A tryptophan sits beside a tyrosine in a loop near the C-terminus of our target, a PAAR domain-containing protein from Spartinivicinus ruber, and a nanobody is modelled against this patch and the neighbouring strands. All structures and binding effects here are computed predictions, so experiments might tell a different story.

Target sequence: MQPICLLGDSCTGHADFPPRNNTGSDHYLVINGRPVHCVGHGWADHCNPVPVCHAGVLAAGSAYMTVNGNAVARIGDPISCGSQVATGDSYWVLD

Starting nanobody: DVQLVESGGGLVQPGGSLRLSCAASESISSSINLAWYRQGPGEQRELVAVIKKDGRVHYADSVKGRFTISRDNAKNMVYLLMSNLRPEDTAVYYCNRLSSEPWGQGTQVTVSS

The predicted pose of the binder on its target:
């Protein structure tokens, strides 16, 4: 069971790229005032020291909750850049 | 697919109680997660309460201690017992699976001083 990821949550980073926040959400549904983050929603650019910069999108989410047909994000779900979702709402957990 | 139809809304004074009902068009299995949502005027839809297939329940912070979600699989019903109602609970209430589509018509709850 992993906490739901919402707009304003952060990722783990990967390799020499630091953690950063998501930017995309579903405007259709909120939980405790924060919009739900789903598969296909964006993550900010992050840069390594070279620099190389890239954005990301959530690549997979929960099989048990969708919004507008898109799976809802949880802590640990993969981001296209190789990061994982790192933060979420500890009360609202999904299988 | 199972259709879910909400009822039991109405006008109530602050501090009052209502029980909302959600009737399923077909047998609901204890294998699905069910939820109540609400949407107030000019607001985004909010997840209010969840009853999971394993019986665990979760509530939005704004309703904890006042609302109780339950299910009766024999009657194909899901309920939301609302107590100590406040004006900010005024909304159209929807019953659905955690897959948030499609939505029913909802049932209007109005808490008026």
């Amino acid at each position: 069971m992993q906490p739901i990821c919402l707009l304003g949550d952060s990722c783990t980073g990967h390799a020499d790229f630091p953690p950063r926040n998501n930017t995309g959400s579903d405007h259709y549904l909120v939980i405790n005032g924060r919009p739900v983050h789903c598969v296909g929603h964006g993550w900010a650019d992050h840069c390594n020291p070279v620099p190389v910069c890239h954005a990301g999108v959530l690549a997979a989410g929960s099989a048990y909750m969708t919004v507008n047909g898109n799976a809802v994000a949880r802590i640990g779900d993969p981001i296209s850049c190789g990061s994982q979702v790192a933060t979420g709402d500890s009360y609202w957990v999904l299988d | 697919d199972v259709q879910l139809v909400e009822s039991g809304g109405g006008l109530v004074q602050p501090g009052g109680s209502l029980r909302l009902s959600c009737a399923a068009s077909e047998s609901i299995s204890s294998s699905i997660n069910l939820a109540w949502y609400r949407q107030g005027p000019g607001e985004q839809r909010e997840l209010v309460a969840v009853i999971k297939k394993d019986g665990r329940v979760h509530y939005a912070d704004s309703v904890k201690g006042r609302f109780t979600i339950s299910r009766d699989n024999a009657k194909n019903m899901v309920y939301l017992l609302m107590s100590n109602l406040r004006p900010e609970d005024t909304a159209v209430y929807y019953c659905n699976r955690l897959s948030s589509e499609p939505w029913g018509q909802g049932t209007q709850v109005t808490v008026s001083s």

Numbering runs sequentially along each chain, with no antibody scheme. The nanobody's framework residues R45 and L47 hydrogen-bond, backbone to backbone, with target V30. CDR2 covers target Y91 and W92, and CDR3 lies along target M65 and T66. Every substitution is in the nanobody, and each candidate is made from and compared with the template, the best design so far.

We begin with S100Y in CDR3, where the serine has no lasting contact with the target. When it is introduced, the predicted complex is much weaker. The candidate finds no reliable pose; perhaps there is too little room for a ring.

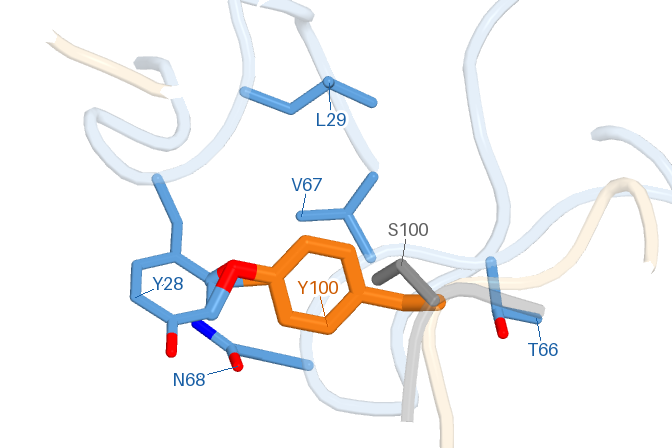
S100Y near target Y28, T66 and N68, with the old side chain gray, the new one orange and the target blue. Here and below, any dashes link polar atoms that lie close in one sampled model; the text follows the consensus of the predictions, so the two can differ.

Next come H58T, Y59F and L98V. H58 rests on target Y91 and W92 and hydrogen-bonds to the Y91 backbone, Y59 bonds to Y91 through its own backbone, and L98 lies against target M65 while pairing backbones with T66. With these in place, the modelled binder appears to fall far short of the template. Its placement is uncertain, and with CDR2 and CDR3 both altered we cannot assign blame.

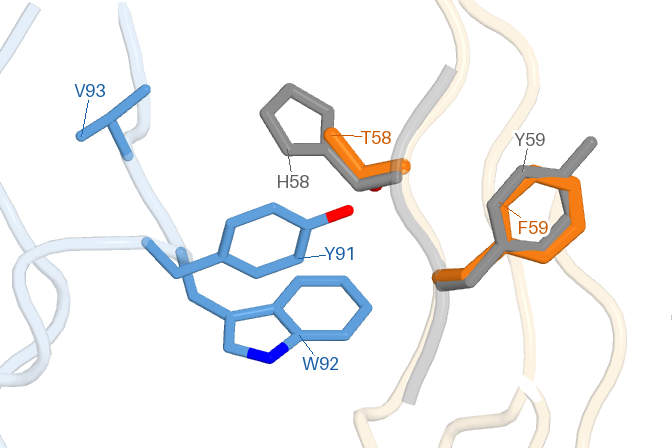
H58T and Y59F, laid onto the earlier pose, by target Y91, W92 and V93.

V50F enlarges a CDR2 valine that leans on target W92. As long as it is included, the binder is predicted to underperform the template badly. No convincing complex forms, plausibly because phenylalanine crowds the tryptophan.

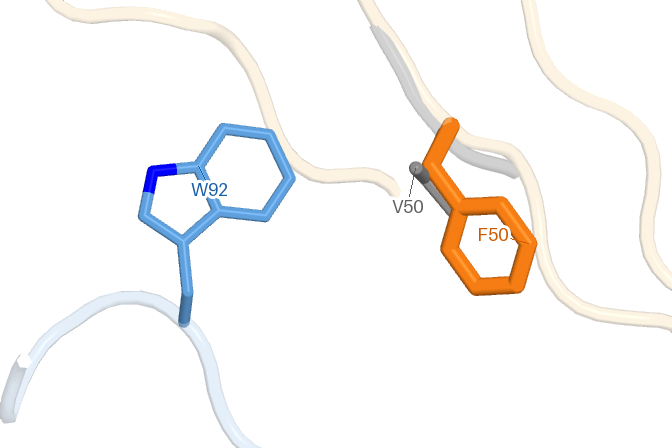
V50F, laid onto the earlier pose, beside target W92.

V50S shrinks that same valine, accompanied by Y59V at the backbone link to target Y91 and S100N at the uncommitted serine. By prediction, this binder should hold the target less avidly than the template. The pose is unresolved. Losing nonpolar surface against W92 could contribute, though nothing isolates it.

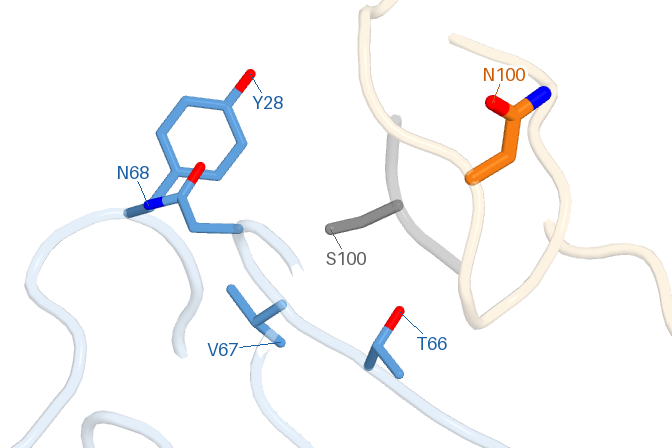
S100N, laid onto the earlier pose, near target Y28, T66 and N68.

R56K shortens an arginine resting on target M1, while Y59W and L98I alter the residues that meet target Y91 and M65. When they are introduced, the computed complex is far weaker. Each keeps its chemical class, yet the docking becomes unreliable, so shape may matter at one or more of them.

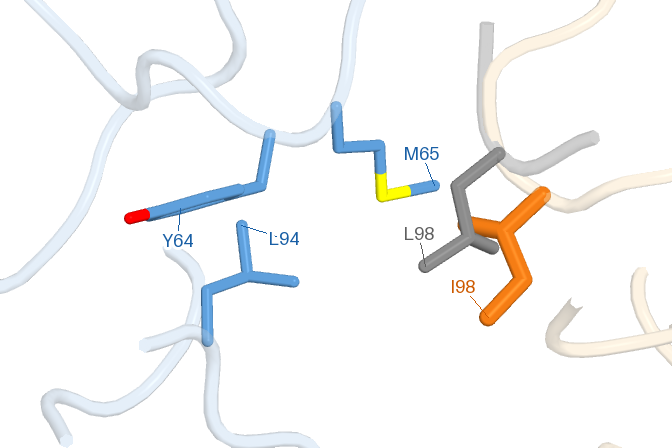
L98I with target Y64, M65 and L94.

S99P replaces a CDR3 serine that just grazes target T66. With proline in place, the binder appears in the model to trail the template by a wide margin. It has no dependable pose. Proline removes an amide hydrogen and restricts the chain, which probably disturbs the backbone pairing made by neighbouring L98.

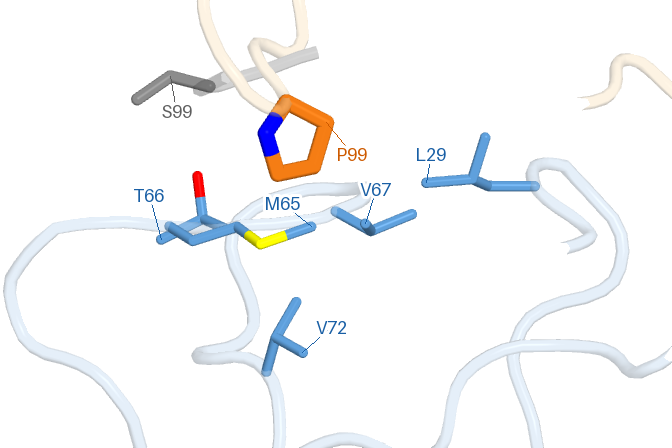
S99P near target M65, T66 and V67.

D54G, S99G and S100G strip side chains that do little directly: D54 brushes target M1, S99 brushes T66, and S100 has no stable partner. As long as these glycines are included, predicted binding stays far below the template's. The binder fails to settle, perhaps because floppier loops cost more to order.

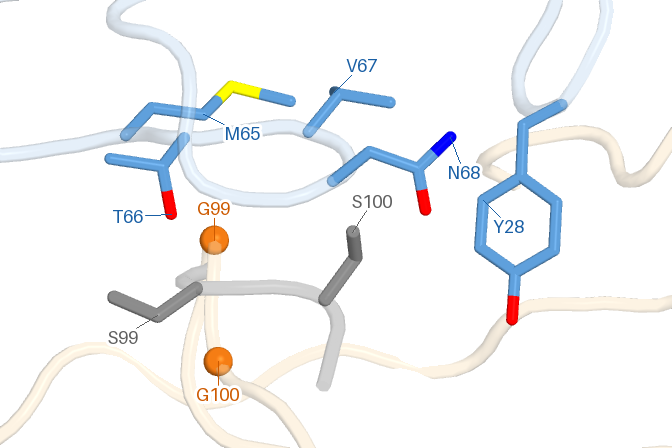
S99G and S100G near target M65, T66 and N68.

K52D and D54S rearrange the charges of CDR2, where K52 hydrogen-bonds to the backbone of target V93 and D54 skims M1. The binder carrying them is expected to bind much less avidly than the template. No trustworthy pose emerges. Aspartate cannot donate the lysine's hydrogen bond and may be repelled by nearby target D95, although D54S could share responsibility.

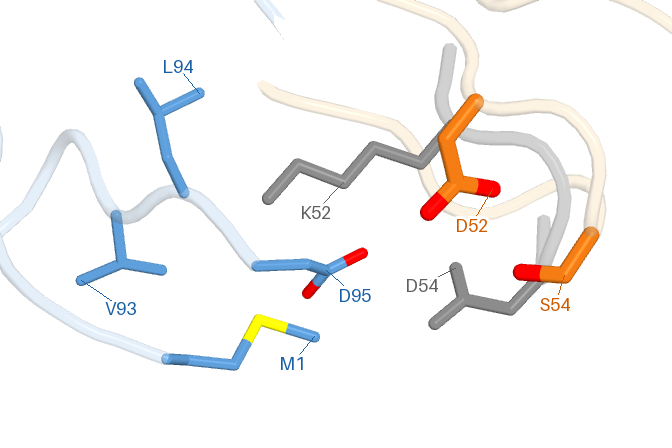
K52D and D54S, laid onto the earlier pose, near target M1, V93 and D95.

K53R changes a lysine in glancing contact with target D95, and H58F and Y59L change the pair facing target Y91. When they go in together, the predicted complex is weaker. With the geometry in doubt, there are no contacts to explain why.

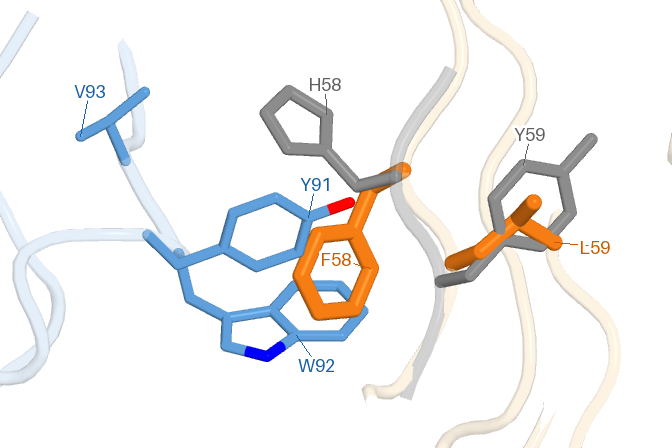
H58F and Y59L, laid onto the earlier pose, by target Y91, W92 and V93.

H58L alone replaces the histidine that lies on target Y91 and W92 and bonds to the Y91 backbone. With leucine in place, the binder is predicted to outbind the template by a large margin. L58 keeps both aromatic contacts, while the hydrogen bond goes, as does the contact of binder V50 with W92. A compact, flexible side chain presumably fits these rings well enough to outweigh the losses. This candidate becomes the template.

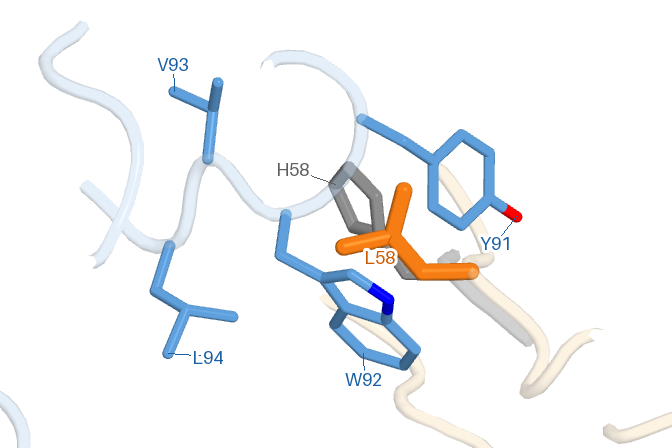
H58L against target Y91 and W92.

K52H swaps the lysine that reaches the backbone of target V93. As long as it is included in this template, the computed binding is far poorer. The pose is no longer well defined, possibly because the shorter histidine cannot make that bond and nothing here compensates.

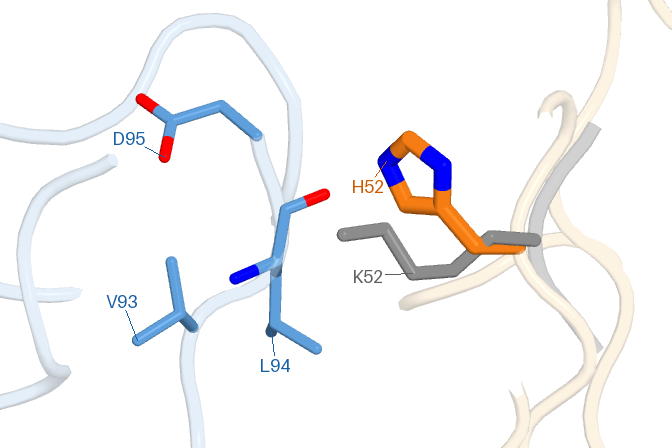
K52H, laid onto the earlier pose, near target V93, L94 and D95.

K52H now comes with L58N, at the leucine on target Y91 and W92, and S99T, at the serine skirting target T66. This binder should, by the model's account, bind more avidly than the template. H52 only grazes V93, N58 keeps both aromatic contacts, and T99 settles against target Y64 and M65 with a backbone hydrogen bond to T66. Binder V50 regains W92, K53 meets Y64, and R56 rests on M1. The broader interface likely explains the gain, though no single substitution can claim it. Evidently the effect of H52 depends on its company, and all three carry forward into the new template.

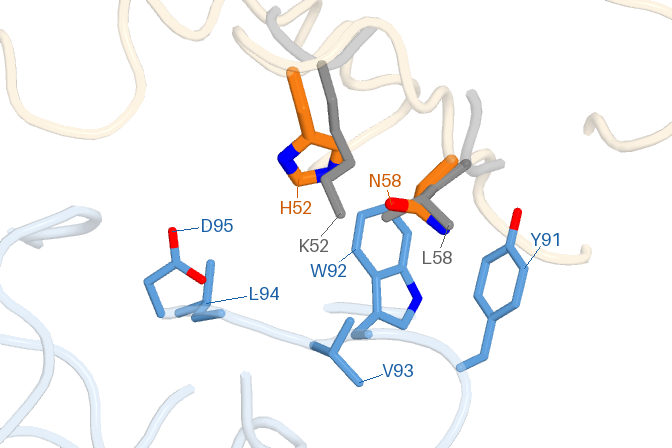
L58N and K52H near target Y91, W92 and V93.

V50T puts a hydroxyl in place of a methyl on the valine touching target W92. When it is introduced, the modelled complex is weaker. T50 still contacts W92, and binder S100 gains hydrogen bonds to target T66 and N68, but K53 and T99 leave Y64, and T99 also leaves M65. Alongside the phenylalanine and serine candidates, this suggests that position 50 needs something both small and nonpolar.

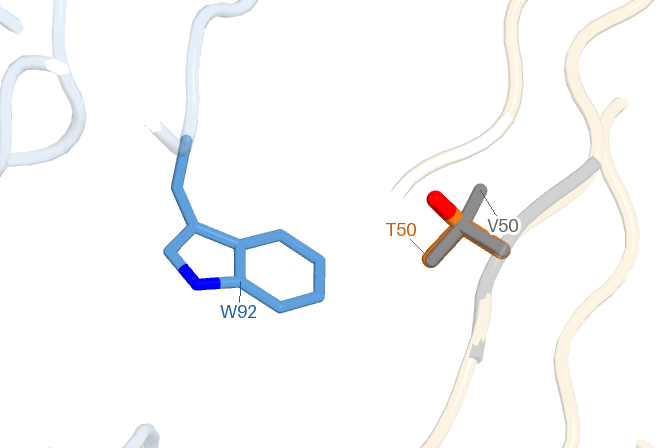
V50T beside target W92.

D54G and R56Y alter the residues that respectively skim and rest on target M1, and L98I alters the leucine on M65 and T66. With these in place, the binder is predicted to underperform the template severely. G54 has no persistent contact, Y56 moves to target V93, and I98 keeps M65 but loses the backbone pairing with T66. Binder H52 picks up M1 and S100 pairs with T66, but K53 leaves Y64, and framework R45 and D61 lose hydrogen bonds to target Y28 and N32. Such scattered changes suggest that the whole nanobody sits less well.

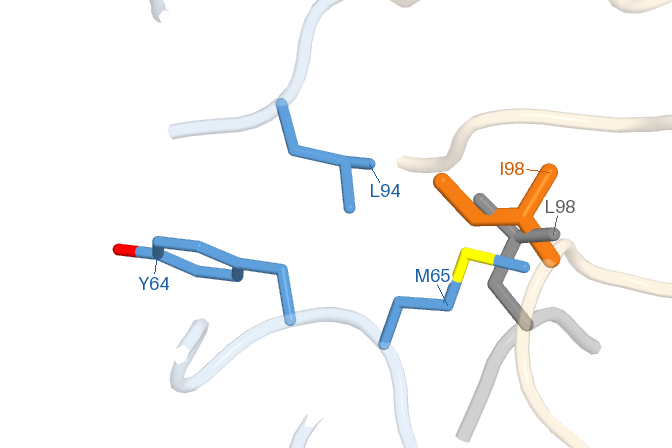
L98I beside target Y64, M65 and L94.

N58T changes the asparagine lying across target Y91 and W92. As long as threonine is included, the binder is expected to lag behind the template. T58 touches the same rings, so the contacts don't explain the drop. Leucine and asparagine both branch one carbon farther out than threonine, which may suit this surface better.

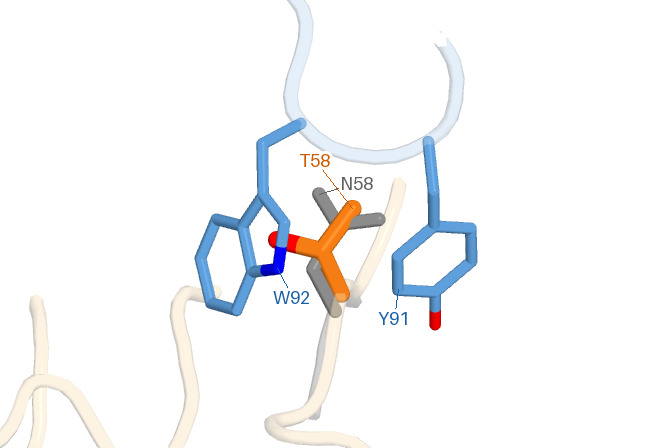
N58T against target Y91 and W92.

R56L, Y59I and L98K replace the residues meeting target M1, Y91 and M65, respectively. The binder with these should bind far less avidly than the template, according to the prediction. It cannot be placed with any assurance. A charge against methionine is one plausible cost among several.

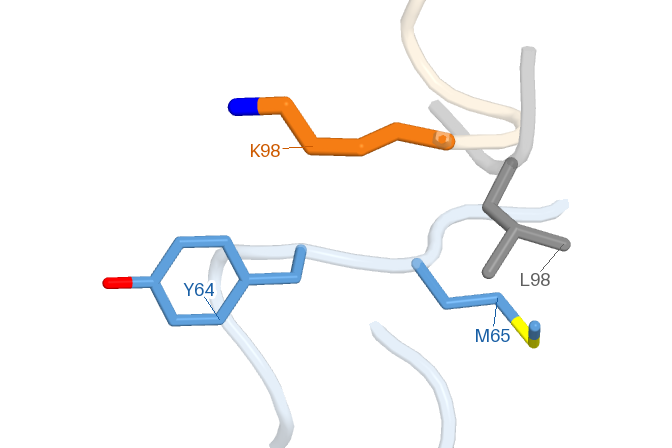
L98K near target Y64 and M65.

V57I extends a valine that lightly touches target Y91, and E101M replaces a glutamate hydrogen-bonded to the backbone of target N68. When they are introduced, the predicted complex is tighter. I57 remains peripheral and M101 has no regular partner. The action is at target Y64, which gains packing from binder N33 and hydrogen bonds from N33 and H52, while K53 and T99 withdraw from it and T99 loses its bond to T66. The effect therefore seems indirect, perhaps a reseating of the loops around Y64. Both substitutions join the template.

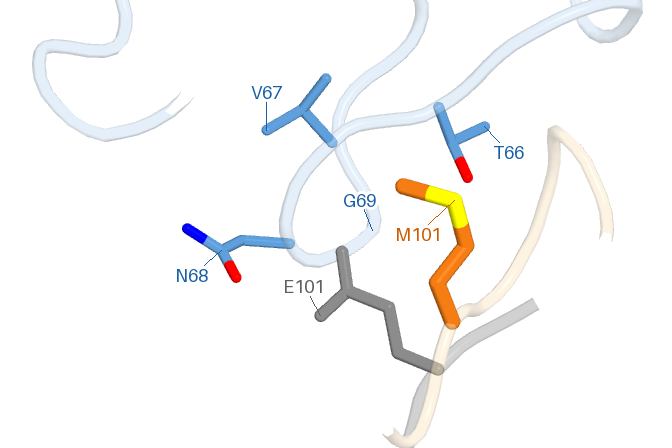
E101M near target T66, N68 and G69.

N33L replaces the CDR1 asparagine that lies against and hydrogen-bonds to target Y64, together with K53R and D54G, where the old residues just brush Y64 and M1. With these in place, the modelled binder appears to underperform the template. L33 keeps the packing without the bond, R53 stays marginal, and G54 drifts free. Binder R56 also loses a hydrogen bond to Y64, and Q44 its packing against target H27. Thinning the polar contacts around Y64 is a likely cause, though the substitutions are not separated.

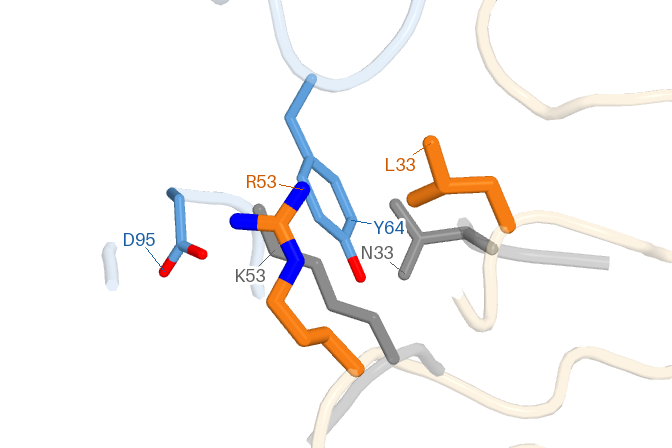
N33L and K53R near target Y64 and D95.

The best design overall is thus the V57I and E101M candidate. It differs from the start by K52H, V57I, H58N, S99T and E101M, has a confidently modelled interface, and is predicted to bind far better.

Final nanobody: DVQLVESGGGLVQPGGSLRLSCAASESISSSINLAWYRQGPGEQRELVAVIHKDGRINYADSVKGRFTISRDNAKNMVYLLMSNLRPEDTAVYYCNRLTSMPWGQGTQVTVSS

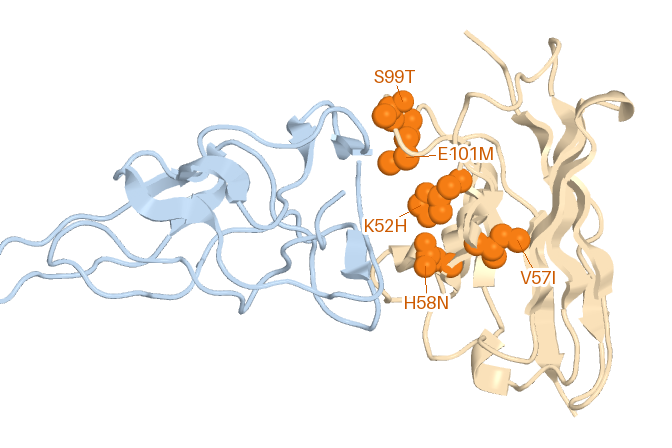
The final complex, with the target pale blue, the nanobody pale orange and side chains that differ from the start as orange spheres.

The predictions favor a binder that pairs backbones with the target's strands, through R45 and L47 at target V30 and through L98 at target T66. Against target Y91 and W92, they favor a small nonpolar valine at binder position 50 and a compact leucine or asparagine at 58; in the final model, N58 also bonds to the Y91 backbone. Around target Y64 they favor side chains that can hydrogen-bond, namely binder N33, H52 and R56, with the caution that H52 fares well only alongside other substitutions. Binder Y59 and L98 are safest kept, since every candidate changing either scores a predicted loss, although neither is changed alone. The things to avoid are bulk or polarity at 50, threonine at 58, proline at 99, tyrosine at 100 and, more tentatively, added glycines in the loops.